Q: The target is single-stranded DNA-binding protein 1 from Cyanophyceae: MSINIVTLVGRVGTDPDIKYFESGSVKCRLTLAVNRRSKNDKPDWFTLELWDKTAEVAGNYVRKGSLIGVKGSLKFDSWSDRQTGVNRSTPVIRVDQLELLGSKQDRDGGSSDFAPENF

The starting nanobody, numbered sequentially like the target, is: QVQLQESGGGLVQPGGSLRLSCAASGFTSSSGIMSWVRQAPGEGREWVSDIILRSGATFYADSVKGRFTIARDNVKNTLYLLMDSLKSDDTAVYYCARRRPGTTINELSGLEHWGQGTQVTVSS

Predicted structure:
């Protein structure tokens, strides 16, 4: 038994990157800006990894600037650089639950960076 | 040989609806990804929608989301695009295609095996 729980609310920094694998799995990667307490501090940036049903929801409803909430676990993706032999590691949030927290217009981009409908 | 044949295009007024069909032959389409793509006059091709056949997961371009629905009839081995609330900007030749696994969904670069297309014209 272990405890590994991360819960974050923030604004999405990139449009969803969705990939389909031969296994039948679907993966989505996103970045998430989470504000610190001080208005003058820059946000903390997190990398989110979503799979299957959660990735499908993100791919269809989440865009850069969307307000979302996520619950998941912290993992580290690790590899060795083949040229240098240096071990590299990056923190990733494996998302178990995704909540769309903005208005329908925000999620659909109706009041966001998108051009008018006739674009 | 793998063959895809689109049909169901035509002339329709703005706000109207059409259902496009893509008949597949020469392969079993129980797995993989099927796609709809369109090309407006004088423009490049634009990705419209994907469906992952094994899971039924669907993806749509922002320009058509909420108006178009991709679907598949496993019994008939036929892919559909149900188009509602059509606008003049939807005027294009519509193609169905298969997507190679391991490529990014919503991109043209991973698409292979194209049909000949069916014309959709939205005009008053």
């Amino acid at each position: 038994m272990s405890i590994n729980i991360v819960t974050l609310v923030g604004r999405v920094g990139t449009d969803p990157d969705i990939k389909y694998f031969e296994s039948g799995s679907v993966k989505c990667r996103l970045t998430l800006a989470v504000n610190r307490r001080s208005k003058n501090d820059k946000p903390d940036w997190f990398t989110l990894e979503l799979w299957d049903k959660t990735a499908e929801v993100a791919g269809n409803y989440v865009r850069k600037g969307s307000l979302i909430g996520v619950k998941g676990s912290l993992k580290f993706d690790s590899w060795s650089d083949r040229q240098t032999g240096v071990n590299r590691s990056t923190p990733v949030i494996r998302v178990d639950q995704l909540e769309l927290l903005g208005s329908k217009q925000d999620r659909d981009g109706g009041s966001s960076d998108f051009a008018p409908e006739n674009f | 040989q793998v063959q895809l044949q689109e049909s169901g295009g035509g002339l329709v007024q703005p706000g109207g609806s059409l259902r496009l069909s893509c008949a597949a032959s020469g392969f079993t389409s129980s797995s993989g990804i099927m796609s709809w793509v369109r090309q407006a006059p004088g423009e490049g091709r634009e990705w419209v929608s994907d469906i992952i056949l094994r899971s039924g997961a669907t993806f749509y371009a922002d320009s058509v989301k909420g108006r178009f629905t991709i679907a598949r009839d496993n019994v008939k081995n036929t892919l559909y695009l149900l188009m509602d609330s059509l606008k003049s900007d939807d005027t294009a030749v519509y193609y169905c295609a298969r997507r190679r696994p391991g490529t990014t969904i919503n991109e043209l670069s991973g698409l292979e095996h194209w049909g000949q297309g069916t014309q959709v014209t939205v005009s008053s």

A: All structures and outcomes here are computed predictions, untested by experiment.

Q: What does p.Ala57Tyr do in the binder's CDR2, where alanine rests against target Glu56?

A: It is predicted to boost binding greatly, and this design becomes the incumbent. Tyr57 keeps the Glu56 contact, reaches target Val26, Asp52 and Lys53, and hydrogen-bonds to the Lys53 backbone. Binder Ile52 and Arg54 also gain contacts. The ring probably fills space between the target's strand and helix that alanine leaves empty.

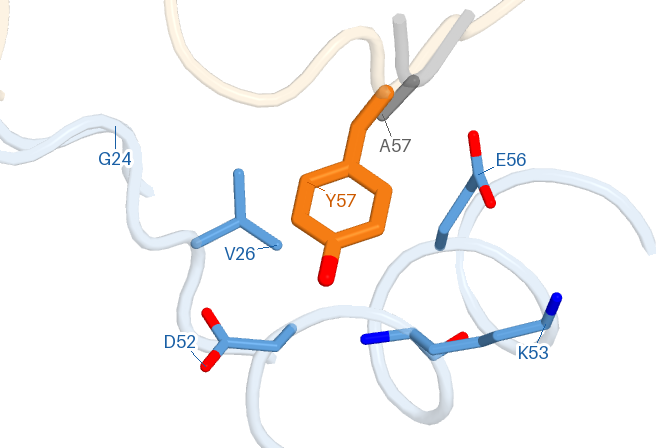
Substitution p.Ala57Tyr is shown with the old side chain gray, the new one orange, and target Val26, Asp52, Lys53 and Glu56 blue. In every panel, a dashed line is a polar contact in that particular model; only those that persist from model to model count as bonds in the text.

Q: How about p.Phe59Arg/p.Thr104Trp? In CDR2, Phe59 lies against target Ile18, Val26, Glu56 and Gly59, while Thr104 in CDR3 grazes target Asp17, Ile18 and Lys19.

A: The modelled interface deteriorates sharply. Trp104 packs against threonine's neighbors plus target Lys27 and Arg29, but Arg59 finds no lasting partner, the binder shifts, and its Ile52 and Arg54 lose contacts. Losing the phenyl ring may outweigh anything tryptophan adds, though their effects are not separated.

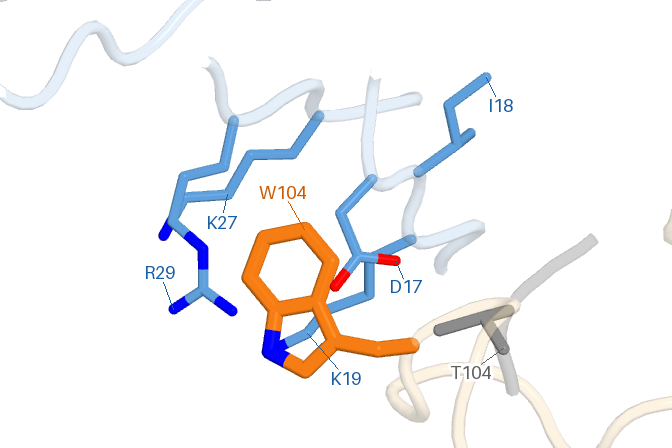
Substitution p.Thr104Trp appears with target Asp17, Ile18, Lys19, Lys27 and Arg29.

Q: And p.Phe59His/p.Thr104Met, replacing the same packed ring and lightly touching threonine?

A: This is a far poorer predicted binder, with no reliable placement on the target. Histidine may be too polar for the patch around target Ile18 and Val26, but methionine could contribute too.

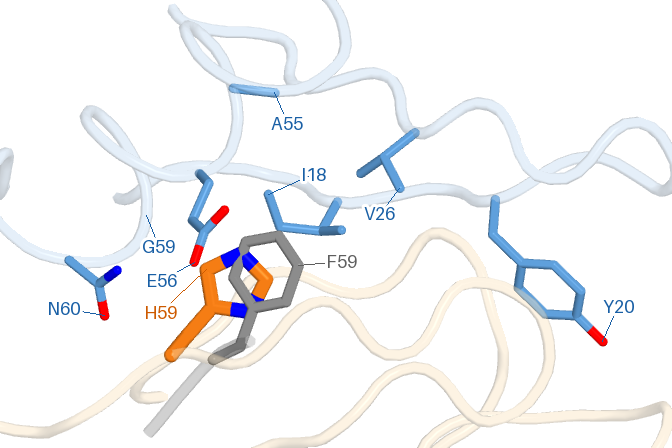
Substitution p.Phe59His is drawn among target Ile18, Tyr20, Val26, Glu56 and Gly59.

Q: What about p.Arg54Thr/p.Phe59Arg? Besides that ring, it replaces a CDR2 arginine lying on target loop residues Ser23 and Gly24.

A: It is far inferior by the score. The binding arrangement is too uncertain to read contacts from. A charge in place of the hydrophobic ring is a plausible cause, although neither substitution is isolated.

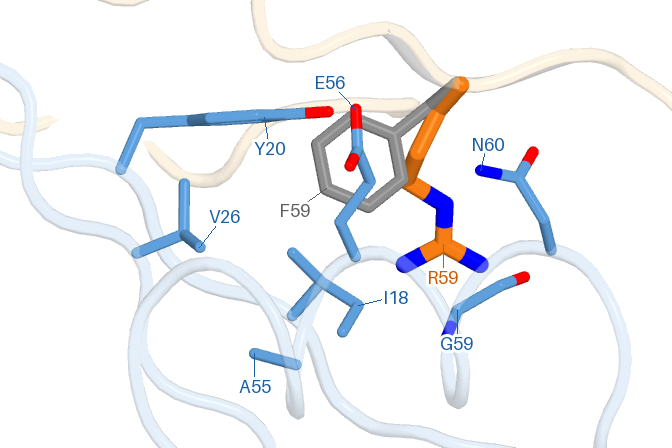
Substitution p.Phe59Arg is overlaid on the incumbent's pose near target Ile18, Val26, Glu56 and Gly59.

Q: Binder Arg99 in CDR3 has no consistent contact with the target. What happens with p.Arg99Leu?

A: It is predicted to diminish binding, so arginine stays. Leucine makes no consistent contact either, and the contacts do not explain the loss.

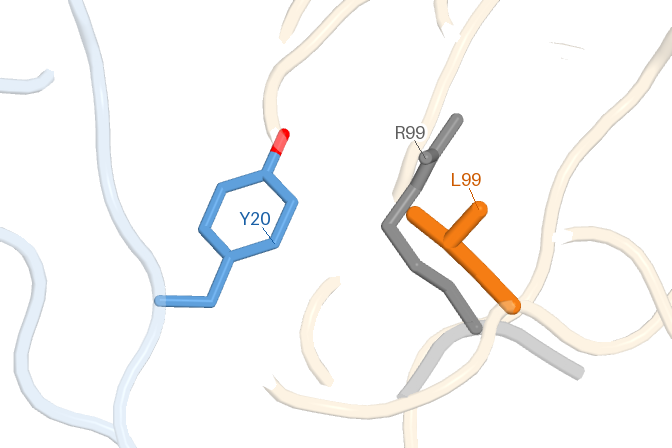
Substitution p.Arg99Leu is shown with target Tyr20.

Q: Nearby, binder Gly102 just brushes target Lys19 and Tyr20. How does p.Gly102Leu fare?

A: It is about level by the score and is not kept. Leu102 touches target Phe21 and shares a backbone hydrogen bond with target Tyr20. Glycine makes that bond in the starting design too, so the side chain seems to add little.

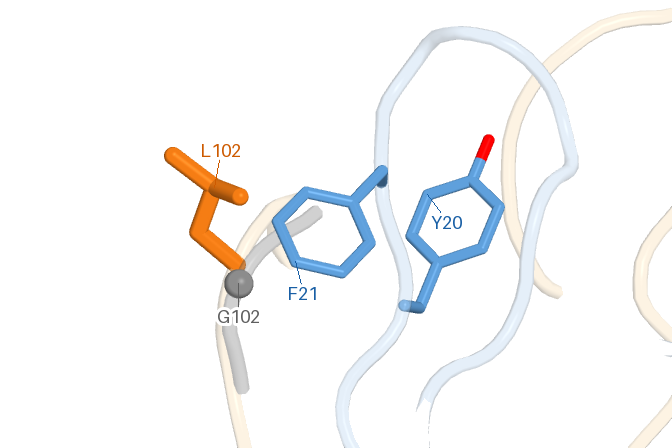
Substitution p.Gly102Leu appears beside target Tyr20 and Phe21.

Q: What of p.Ile33Tyr in CDR1, where isoleucine leans on target Tyr20?

A: Predicted binding is essentially unchanged, and Ile33 remains. Tyrosine keeps the contact and adds a hydrogen bond to the backbone of target Phe21. That bond may only repay the cost of taking its partners out of water.

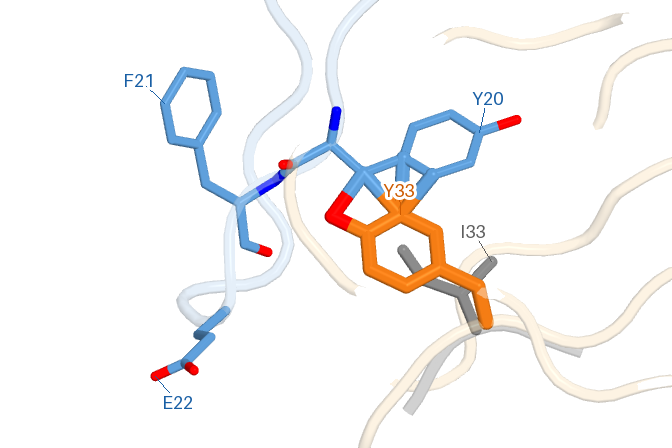
Substitution p.Ile33Tyr is drawn with target Tyr20, Phe21 and Glu22.

Q: Binder Tyr57 spans target Val26, Asp52, Lys53 and Glu56. What does p.Tyr57Arg do?

A: It is predicted to destabilize the complex severely, and no dependable pose emerges. Although acidic residues are close by, this site seems to suit a broad ring better than a flexible, positively charged chain.

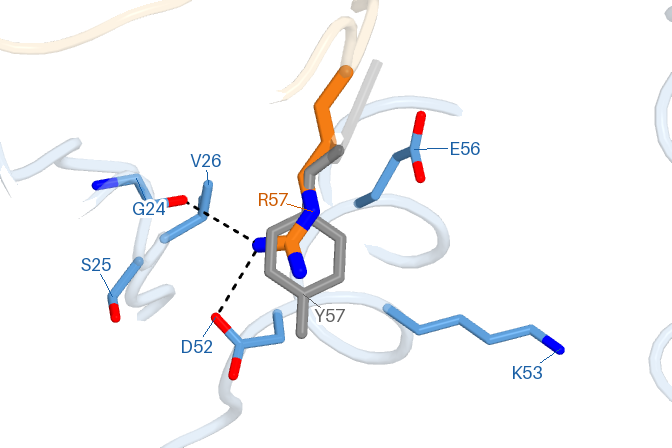
Substitution p.Tyr57Arg is shown among target Val26, Asp52, Lys53 and Glu56.

Q: And p.Arg54Gln, where arginine meets target Ser23 and Gly24?

A: The design roughly ties with the incumbent by the score and is not adopted. Gln54 only skims target Tyr20, Ser23 and Gly24, while binder Ile52 loses its packing on Gly24 and binder Ser55 its hydrogen bond there. Those contacts, and arginine's charge, appear dispensable here.

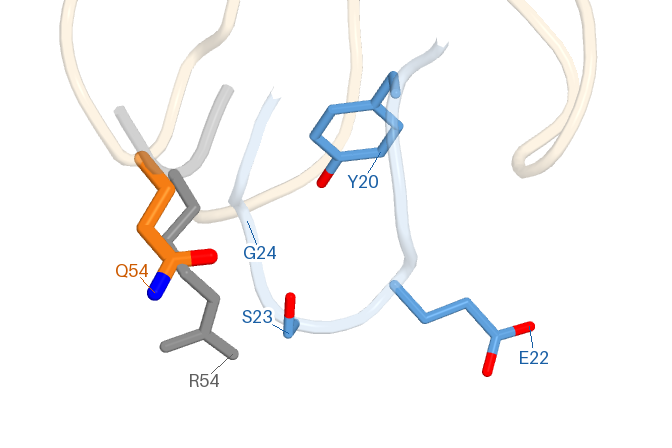
Substitution p.Arg54Gln appears with target Tyr20, Glu22, Ser23 and Gly24.

Q: How does p.Arg54Phe/p.Thr58Arg compare? It changes that loop contact along with Thr58, whose backbone hydrogen-bonds to target Glu56 and Asn60.

A: It is a much poorer predicted binder and cannot be placed with confidence. Arginine could in principle make the same backbone bonds, so one or both new side chains may disturb how CDR2 sits.

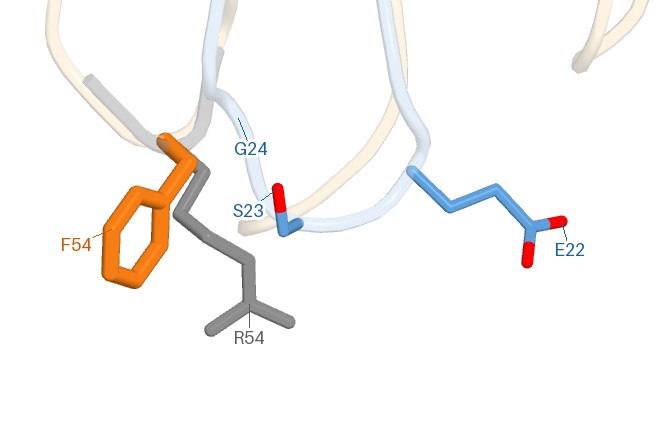
Substitution p.Arg54Phe is superimposed on the incumbent's pose beside target Glu22, Ser23 and Gly24.

Q: In CDR3, Pro101 touches target Glu22, and Ile105 touches target Ile18 and Tyr20. What comes of p.Pro101Phe/p.Ile105Tyr?

A: The modelled interface improves, and both substitutions join Tyr57 in the new incumbent. Phe101 lies against target Tyr20, Phe21 and Glu22, while Tyr105 retains isoleucine's partners. The larger rings probably cover this hydrophobic strand more fully, but neither can take the credit alone.

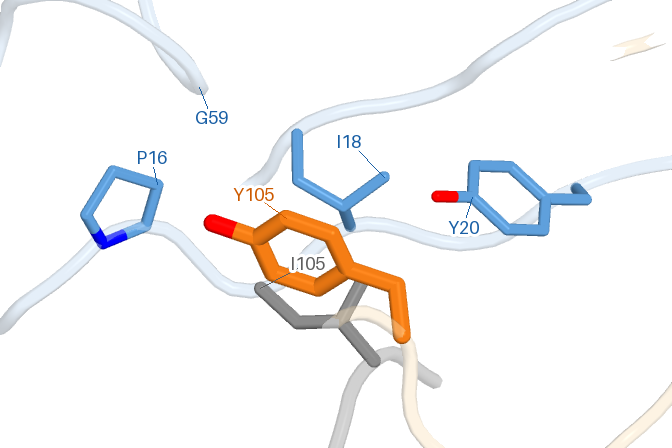
Substitution p.Ile105Tyr is drawn with target Pro16, Ile18, Tyr20 and Gly59.

Q: What about p.Arg54Ser/p.Tyr105Arg? Arg54 now bonds to the backbone of target Glu22 as well as touching Ser23 and Gly24, and Tyr105 covers target Ile18 and Tyr20.

A: That design is inferior by the score. Ser54 scarcely reaches the loop. Arg105 keeps tyrosine's partners, adds target Gly59 and hydrogen-bonds to the Ile18 and Gly59 backbones, but sits near target Arg63. Charge repulsion, the missing ring or the lost loop contacts could each be responsible.

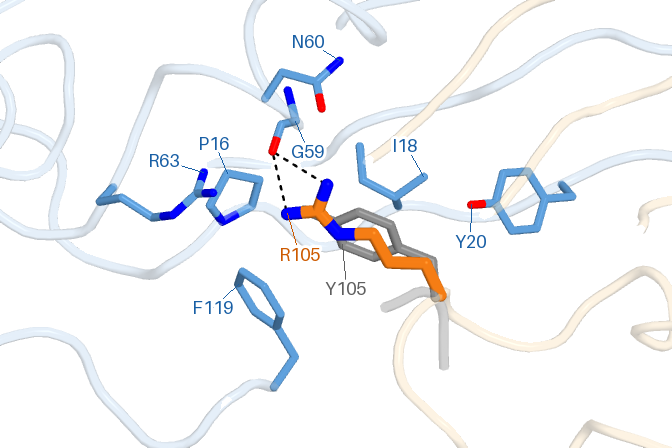
Substitution p.Tyr105Arg is shown near target Ile18, Tyr20, Gly59 and Arg63.

Q: What does p.Tyr57Asn do, given tyrosine's contacts with target Val26, Asp52, Lys53 and Glu56?

A: It is predicted to diminish binding greatly. Asn57 touches and hydrogen-bonds to Glu56 alone, and binder Arg54 and Ser55 lose their hydrogen bonds to the target backbone. Together with alanine and arginine, this suggests that position 57 needs both the reach and the flat surface of a ring.

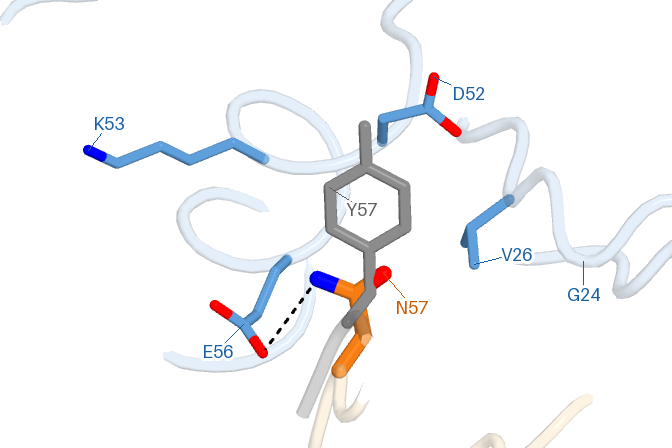
Substitution p.Tyr57Asn appears among target Val26, Asp52, Lys53 and Glu56.

Q: And p.Gly56His/p.Phe59Arg? In CDR2, Gly56 hardly meets target Glu56, while Phe59 now nestles among target Ile18, Tyr20, Val26, Glu56 and Gly59.

A: The pair is predicted to destabilize the complex heavily, leaving no trustworthy pose. Every design with Arg59 fares badly, which points toward that substitution, although replacing a flexible glycine may also hurt.

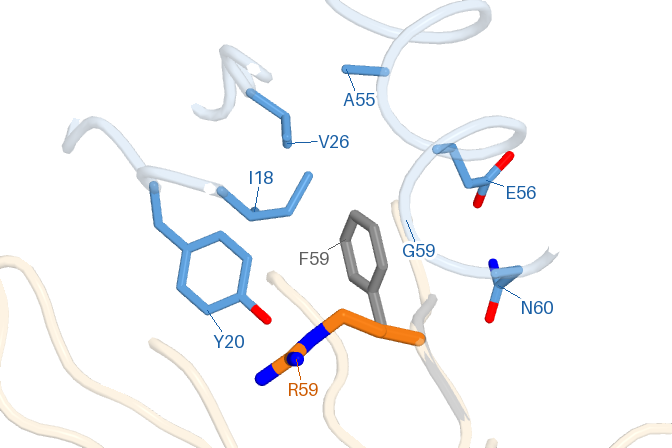
Substitution p.Phe59Arg is laid onto the incumbent's pose with target Ile18, Tyr20, Val26, Glu56 and Gly59.

Q: How does p.Phe59Leu fare on its own, in that same set of neighbors?

A: The modelled interface deteriorates greatly. Leu59 keeps the other partners but no longer reaches target Val26. This isolates position 59 and suggests that being hydrophobic is not enough: the size and shape of the phenyl ring probably matter too.

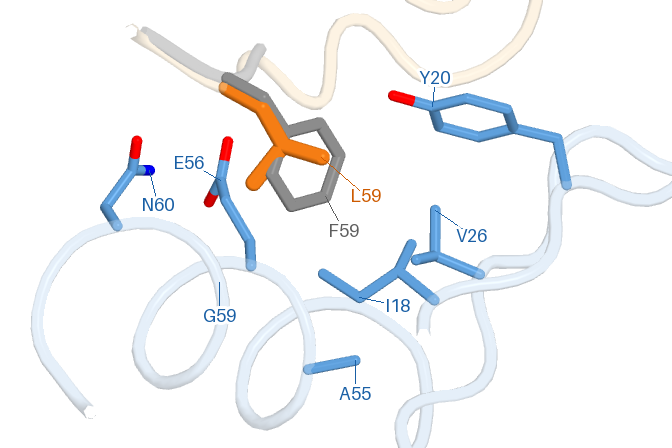
Substitution p.Phe59Leu is drawn among target Ile18, Tyr20, Val26, Glu56 and Gly59.

Q: Which design ranks highest overall?

A: It is p.Ala57Tyr/p.Pro101Phe/p.Ile105Tyr, a far better predicted binder than the start, with a confidently modelled interface: QVQLQESGGGLVQPGGSLRLSCAASGFTSSSGIMSWVRQAPGEGREWVSDIILRSGYTFYADSVKGRFTIARDNVKNTLYLLMDSLKSDDTAVYYCARRRFGTTYNELSGLEHWGQGTQVTVSS

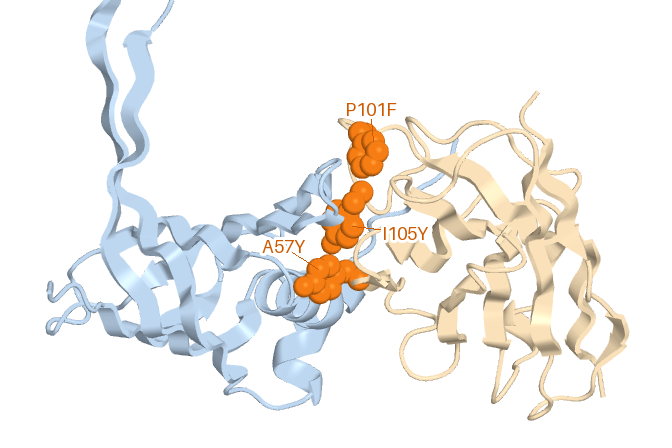
The whole final complex shows the target in pale blue and the binder in pale orange, with p.Ala57Tyr/p.Pro101Phe/p.Ile105Tyr as orange spheres.

Q: What does this target want from a binder?

A: The predictions favor aromatic rings across its strands and the adjoining helix. The clearest cases are in CDR2, with Tyr57 bridging target Val26 to Lys53 and Glu56, and Phe59 bridging target Ile18, Tyr20 and Val26 to Glu56 and Gly59. In CDR3, Phe101 and Tyr105 are favored as a pair around target Tyr20. Alongside them, the backbones of binder Thr58 and Tyr60 bond to target Asn60, and binder Asp62 forms a salt bridge with target Arg63, though no design tests these separately.

Binder positions 33, 54 and 102 accept tyrosine, glutamine and leucine respectively, without predicted gain. The predictions argue against small or positively charged residues at 57, giving up phenylalanine at 59, and leucine in place of Arg99, which touches target Tyr20 in the final complex. Less certainly, they also disfavor a positive charge at 105, close to target Arg63.